User: The target is a bacterial XRE-family antidote protein from a plasmid maintenance system. Where does this nanobody sit on it?

Target: MTDKLPPIHPGEILREDFMLPLGLSSNALARAIGVTPARINEIVREKRGITAETALRLARFFGTEVDLWRNLQ

Starting nanobody: QVQLVESGGGLVQPGGSLRLSCAASGSLSSKAQVGWYRQAPGEQRESVASMISPSVTNYADSVKGRFTISRDNAKNTVALQMNSLKPEDTAVYYCHALEVIRDVPVDYWGQGTQVTVSS

Backbone model:
Amino acid sequence: MTDKLPPIHPGEILREDFMLPLGLSSNALARAIGVTPARINEIVREKRGITAETALRLARFFGTEVDLWRNLQ
Amino acid sequence: QVQLVESGGGLVQPGGSLRLSCAASGSLSSKAQVGWYRQAPGEQRESVASMISPSVTNYADSVKGRFTISRDNAKNTVALQMNSLKPEDTAVYYCHALEVIRDVPVDYWGQGTQVTVSS
């Protein structure tokens, strides 16, 4: 039963580890990285994965490695 | 208005250690993301280490295991302990903070401190 860990959606990481601690809204993040608020909302609601382009923008904004976002998918 | 002032840079031999310190003046939120970036001549500025939250840290692959970021909210300081230094670590190191004020992310940057690793 426990041979397989459930996948961690990148939206959970973005929401719980980055946005909530900073008090950063989807609208504010969208403005800051140049994507639509709808895109951010879909990611944080775990309805959408993170494209390579969005991963690069998140990495630049938060100062992380790009692979943080890409390796979670 | 937050100002960041770095200290602790200098010249060190390969294999040596340095501790950088960053003093934040003003009212930086304890929830702010803090970190260190570096830029070598002719290269783009790159993230070295960040504390995304009190329990979440991130390091560049090139410094993992050698560098340690820490933060003292009571003293309003951020430190970078750099061990096992290599010539490739030579750069200007910048303290950085990111906080959200009234739904607007605001970046603060220090003036930078030179680190030179040379035999």

Expert: It covers a hydrophobic patch around the target's Phe18, Leu22, Phe61 and Phe62, bordered by loops and Arg31. The structures are modeled, so every effect on binding is a prediction, not a measurement. Numbering is sequential along each chain, not by an antibody scheme. Replacements are always in the binder, and the residues they touch are the target's.

User: The first round changes isoleucine 52 to tryptophan, asparagine 58 to leucine, leucine 98 to isoleucine and valine 100 to proline. What happens?

Expert: The originals touch Phe18, Thr64, Phe61 and the Leu22–Leu24 stretch, respectively. The set is expected to hurt badly against the start, our reference until something beats it. No reliable bound arrangement emerges, so contacts cannot identify a cause.

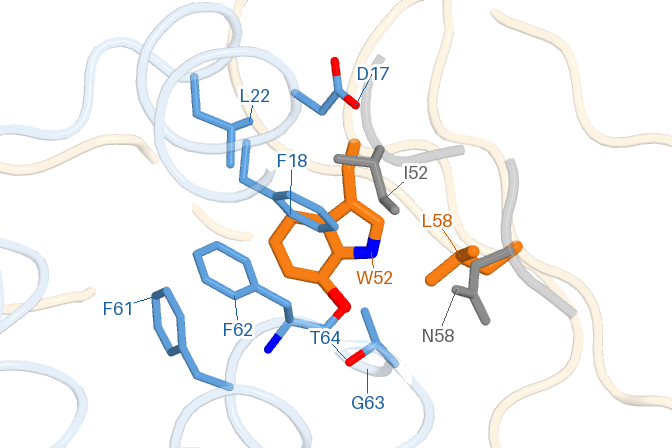
Isoleucine 52 to tryptophan and asparagine 58 to leucine near Phe18 and Thr64, with old side chains gray, new ones orange and target residues blue. Only one of the repeated predictions is pictured each time, with dashes for its possible hydrogen bonds; the description keeps to bonds found in a majority of the models.

User: What about glutamine 33 to leucine?

Expert: This CDR1 glutamine hydrogen-bonds to the Phe62 backbone. The replacement is expected to enhance affinity and becomes the reference. Leucine rests against Phe62, while binder Ile52 gains Pro21 and Leu22, and binder Val56 gains Phe18. Better hydrophobic packing probably outweighs the lost bond.

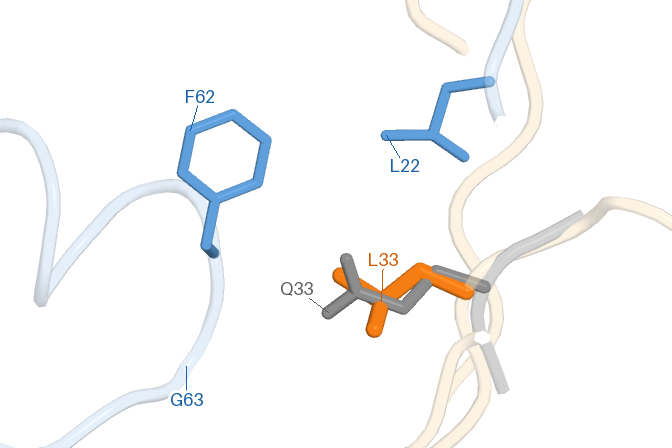
Glutamine 33 to leucine, beside Leu22 and Phe62.

User: And serine 53 to asparagine, threonine 57 to isoleucine, tyrosine 59 to phenylalanine and arginine 102 to aspartate?

Expert: The tyrosine grazes Glu65; the others make no lasting contact. The combination is superior by the score, and all four carry forward. Their contacts are unchanged, leaving the gain unexplained.

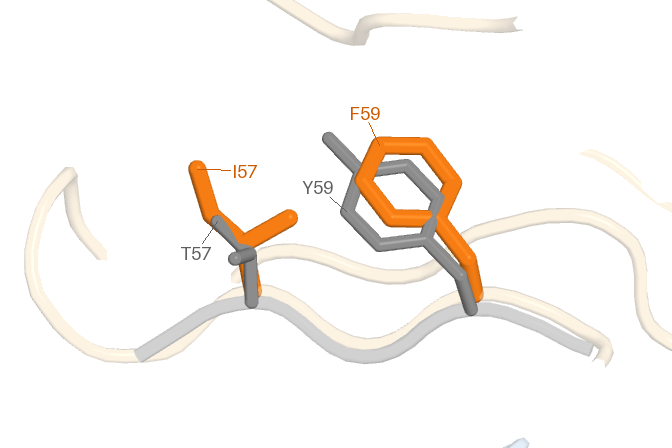
Tyrosine 59 to phenylalanine and threonine 57 to isoleucine, with no target residue close enough to draw.

User: Aspartate 103 to glutamate?

Expert: This CDR3 aspartate hydrogen-bonds to Ser25 and holds Arg31 through a backbone hydrogen bond and a salt bridge. The replacement is predicted to be neutral, so the reference stays. Glutamate keeps both hydrogen bonds without the bridge, suggesting the bridge is dispensable.

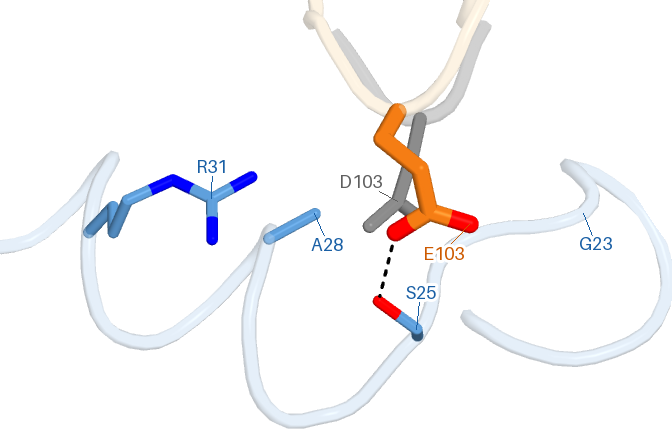
Aspartate 103 to glutamate, near Ser25 and Arg31.

User: How about serine 50 to alanine, valine 56 to alanine, valine 100 to isoleucine and proline 105 to serine?

Expert: The serine bonds to the Gly63 backbone, Val56 touches Asp17 and Phe18, Val100 covers Leu22–Leu24, and the proline meets Phe61. This round is expected to reduce affinity sharply. The binder cannot be placed with confidence, though stripping several contacts together may be responsible.

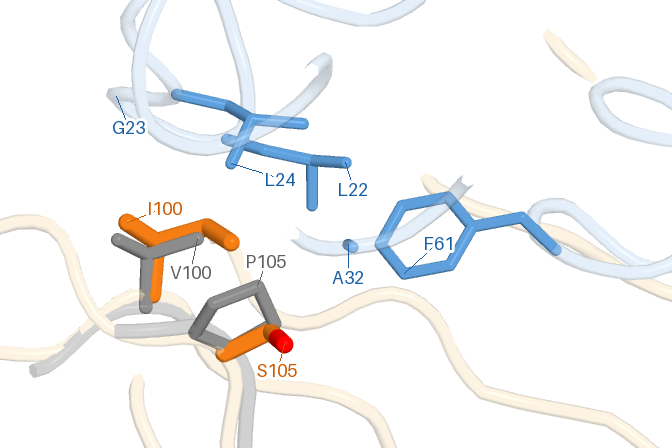
Valine 100 to isoleucine and proline 105 to serine, overlaid on the earlier pose near Leu24 and Phe61.

User: Alanine 32 to serine, leucine 33 to phenylalanine, isoleucine 52 to tryptophan and leucine 98 to methionine?

Expert: The alanine brushes Leu22, Leu33 meets Phe62, Ile52 covers Phe18, Pro21 and Leu22, and Leu98 meets Phe61. The result is far inferior by the score. Tryptophan trades Phe18 for a bond to the Asp17 backbone, the other three keep their partners, and binder Ser50 loses its Gly63 bond. Added bulk may shift the fit.

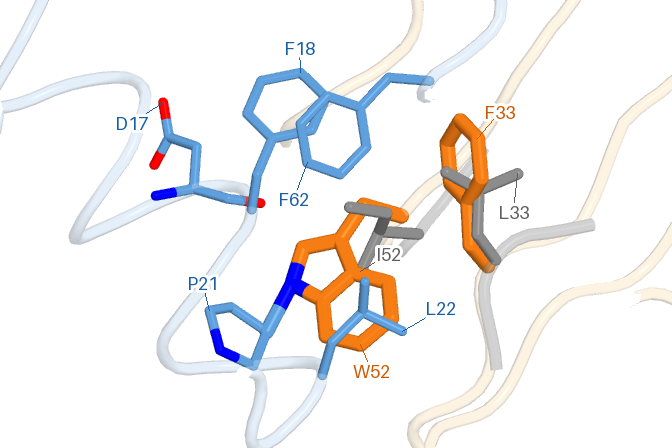
Isoleucine 52 to tryptophan and leucine 33 to phenylalanine, near Asp17, Phe18 and Phe62.

User: What does valine 56 to leucine do?

Expert: The valine lies against Asp17 and Phe18. Lengthening it is predicted to be deleterious. Leucine keeps only Asp17, and binder Ile52 loses Pro21, so the longer chain probably unsettles CDR2 packing.

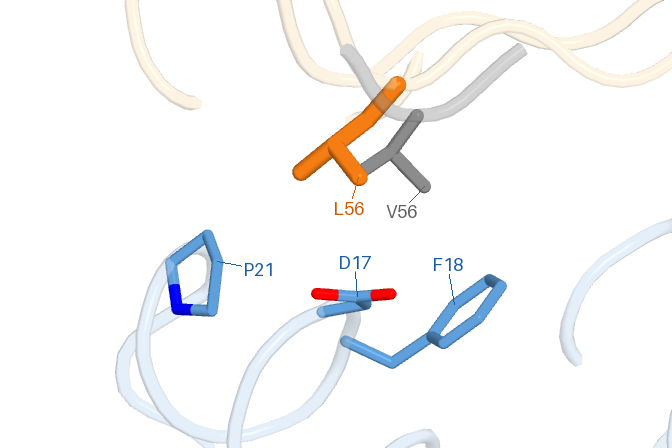
Valine 56 to leucine, beside Asp17, Phe18 and Pro21.

User: And leucine 33 to phenylalanine alone?

Expert: The leucine touches Phe62. This replacement is expected to hurt considerably. The ring adds Phe18, but binder Ile52, Val56 and Asn58 lose Leu22, Phe18 and Thr64, respectively. It may crowd its neighbors.

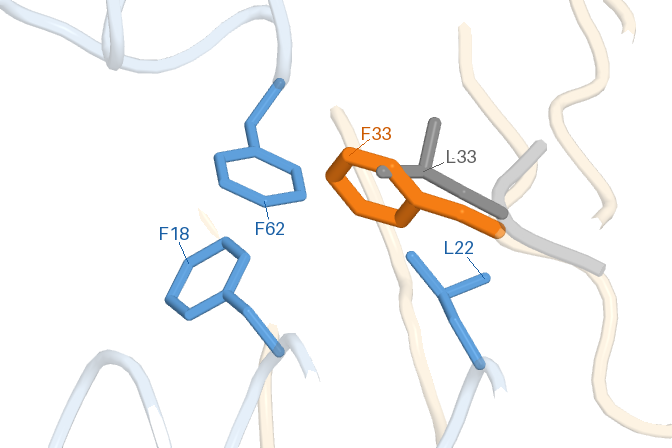
Leucine 33 to phenylalanine, among Phe18, Leu22 and Phe62.

User: Proline 105 to valine?

Expert: The proline rests on Phe61. The variant is about level by the score and is not kept. Valine retains Phe61 and adds target Ala32, and binder Ser50 gains a bond to the Phe62 backbone. Packing lost elsewhere, on Pro21 and Leu22, may cancel those gains.

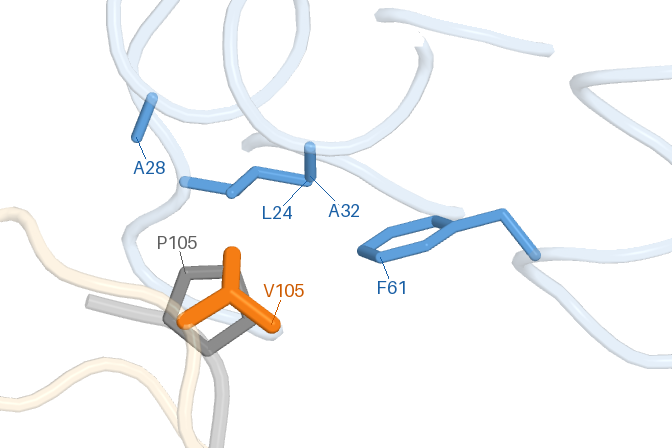
Proline 105 to valine, near target Ala32 and Phe61.

User: What of serine 50 to arginine, isoleucine 52 to valine, valine 100 to threonine and aspartate 103 to glycine?

Expert: The serine bonds to Gly63, the isoleucine and valine flank Leu22, and the aspartate holds Ser25 and Arg31. Together the replacements are expected to reduce affinity greatly. Arginine bonds to the Phe62 backbone instead, Val52 misses Leu22, threonine swaps packing for a bond to the Leu22 backbone, and glycine merely skims Ala28. The losses probably accumulate.

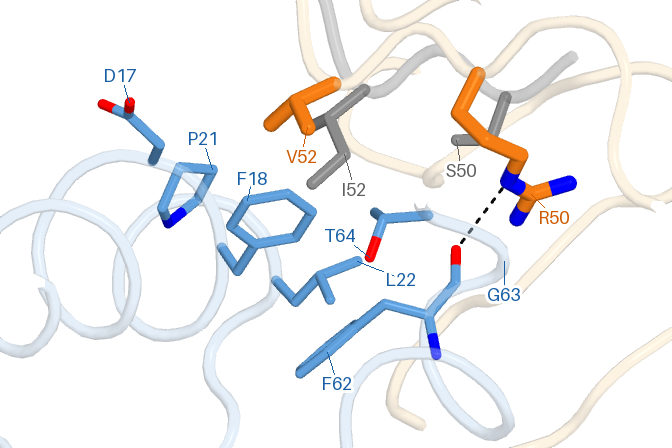
Isoleucine 52 to valine and serine 50 to arginine, near Phe18, Phe62 and Gly63.

User: Alanine 32 to valine, valine 56 to isoleucine, asparagine 58 to histidine and leucine 98 to glutamine?

Expert: In order, the originals graze Leu22, touch Asp17 and Phe18, meet Thr64 and rest on Phe61. The round is inferior by the score. Histidine adds Phe18 and Leu68, and glutamine bonds to the Phe61 backbone, but binder Ile56, Ile52 and Val100 miss Phe18, Pro21 and Leu22, respectively. The new contacts apparently fail to compensate.

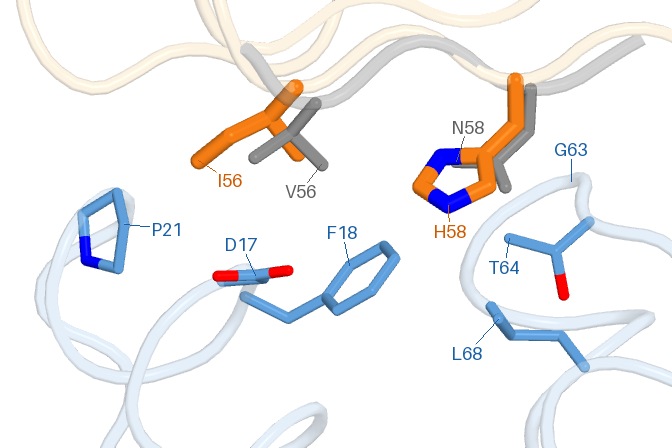
Asparagine 58 to histidine and valine 56 to isoleucine, near Asp17, Phe18, Thr64 and Leu68.

User: How does valine 100 to phenylalanine fare?

Expert: The valine fits against Leu22, Gly23 and Leu24. The replacement is predicted to be strongly deleterious. The ring leaves Gly23 for Phe61, while CDR2 packing thins and the Arg31 salt bridge disappears. It is probably too large for this spot.

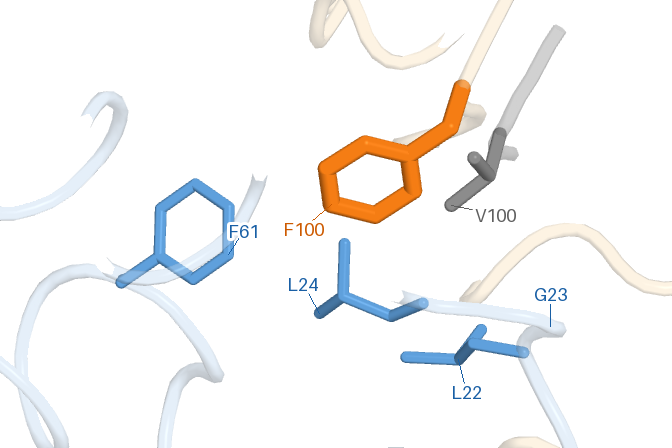
Valine 100 to phenylalanine, beside Leu22, Gly23, Leu24 and Phe61.

User: Leucine 33 to tyrosine?

Expert: The leucine's partner is Phe62. Tyrosine is expected to hurt. It adds Leu22 and a bond to the Phe62 backbone, while binder Ser50 loses its Gly63 bond. The new bond may explain why this ring costs less than phenylalanine.

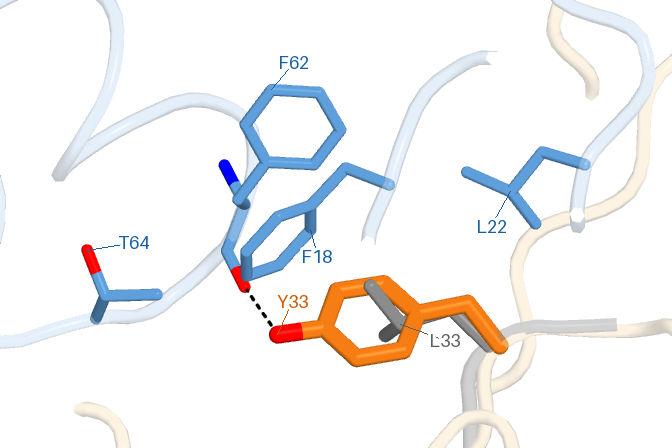
Leucine 33 to tyrosine, near Leu22 and Phe62.

User: And serine 50 to asparagine?

Expert: The serine hydrogen-bonds to the Gly63 backbone. The replacement is predicted to be beneficial and becomes the reference. Asparagine bonds to the backbones of both Phe62 and Gly63, its amide apparently having the reach to span them. Binder Asp61 also no longer sits near the like-charged target Asp67.

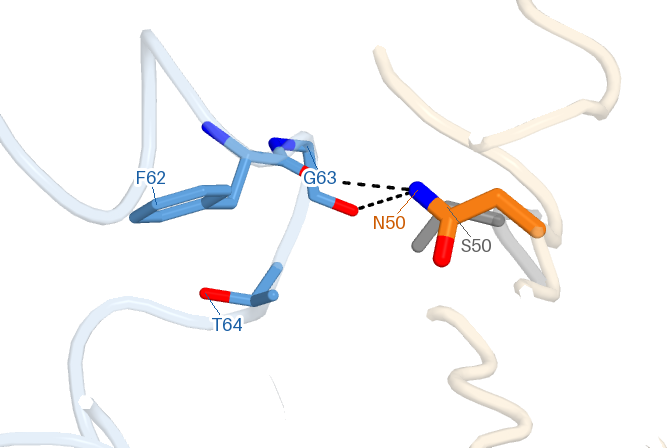
Serine 50 to asparagine, beside Phe62 and Gly63.

User: Aspartate 103 to tyrosine?

Expert: The aspartate engages Ser25 and Arg31. Tyrosine is expected to reduce affinity steeply. There is no trustworthy complex to inspect, but a bulky, uncharged ring plausibly suits this polar edge less than either acid.

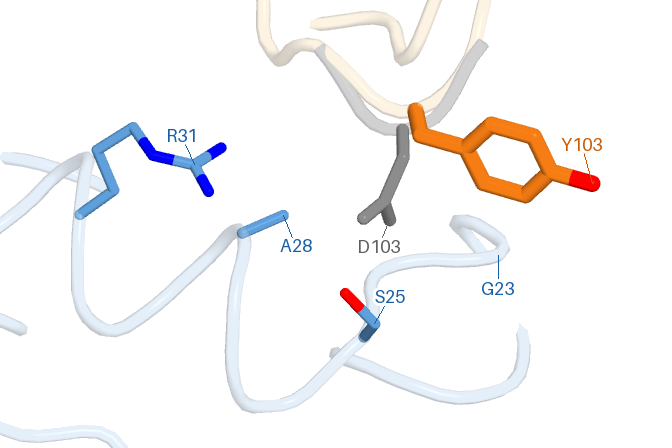
Aspartate 103 to tyrosine, with Ser25 and Arg31.

User: What about leucine 98 to tryptophan?

Expert: The leucine leans on Phe61. The variant is far inferior by the score. Tryptophan spreads across Leu22, Phe61 and Phe62, but binder Leu33 loses Phe62 and binder Val100 loses Leu22. It seems to displace neighbors that already fit.

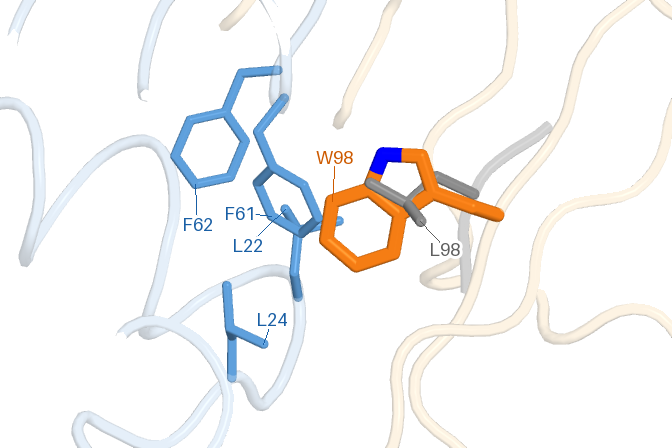
Leucine 98 to tryptophan, among Leu22, Phe61 and Phe62.

User: And leucine 33 to phenylalanine, now alongside binder Asn50?

Expert: The leucine still touches Phe62. The replacement is again expected to hurt badly. The ring adds Phe18 and Leu22 with no losses elsewhere, so the contacts do not explain the penalty.

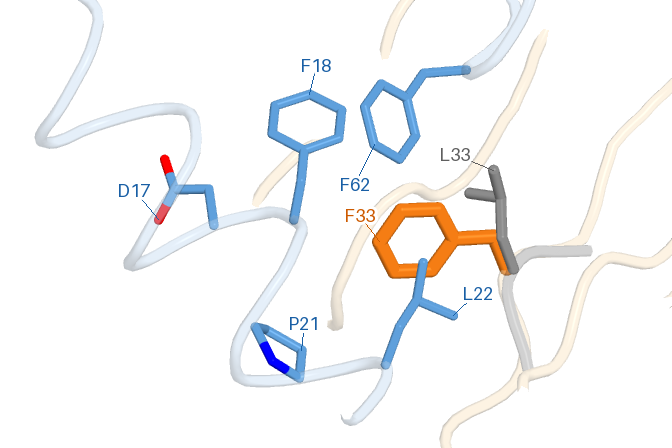
Leucine 33 to phenylalanine, near Phe18, Leu22 and Phe62.

User: Asparagine 50 to arginine?

Expert: The asparagine bridges the Phe62 and Gly63 backbones. Arginine is predicted to be highly deleterious. It keeps the Phe62 bond but only rests against Gly63, and binder Ile52 loses Leu22. It is probably too long here.

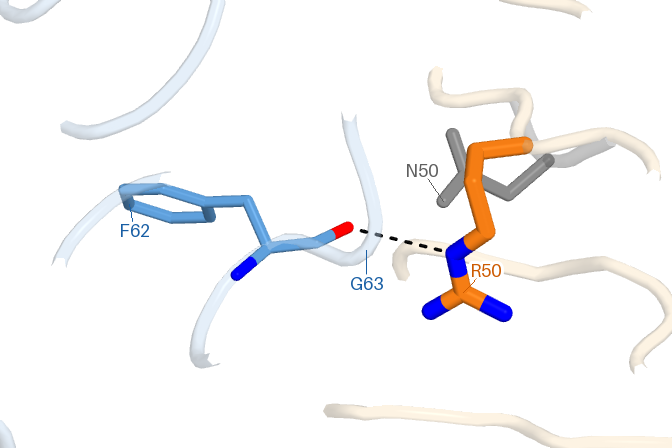
Asparagine 50 to arginine, beside Phe62 and Gly63.

User: Which design comes out best?

Expert: The one carrying glutamine 33 to leucine, serine 50 to asparagine, serine 53 to asparagine, threonine 57 to isoleucine, tyrosine 59 to phenylalanine and arginine 102 to aspartate. It is far superior to the start by the score, with a confidently modeled interface.

Its sequence: QVQLVESGGGLVQPGGSLRLSCAASGSLSSKALVGWYRQAPGEQRESVANMINPSVINFADSVKGRFTISRDNAKNTVALQMNSLKPEDTAVYYCHALEVIDDVPVDYWGQGTQVTVSS

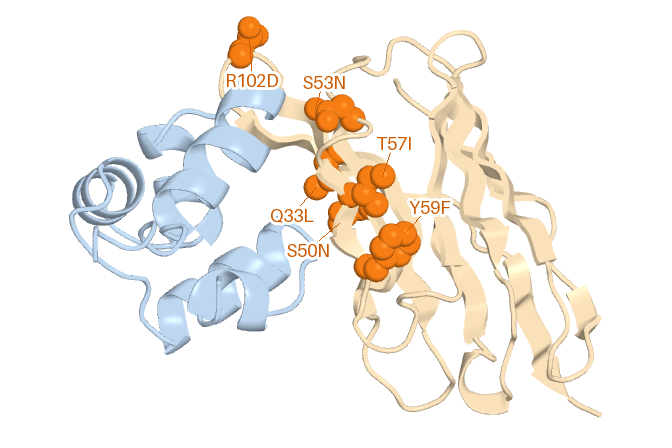
The final complex, with the target pale blue, the binder pale orange and side chains that differ from the start as orange spheres.

User: So what does this target want from a binder?

Expert: The predictions favor modest aliphatic side chains over the hydrophobic patch: binder Leu33 on Phe62, Ile52 on Phe18, Pro21 and Leu22, Leu98 on Phe61, and Val100 along Leu22–Leu24. Nearby, valine is preferred to leucine at binder position 56, while 105 accepts proline or valine.

At the edges, they favor binder Asn50 for the Phe62–Gly63 backbone, and either acid at 103 facing Ser25 and Arg31. They disfavor arginine at 50 and the aromatic rings tried at 33, 98, 100 and 103, even where a larger side chain touches more of the target.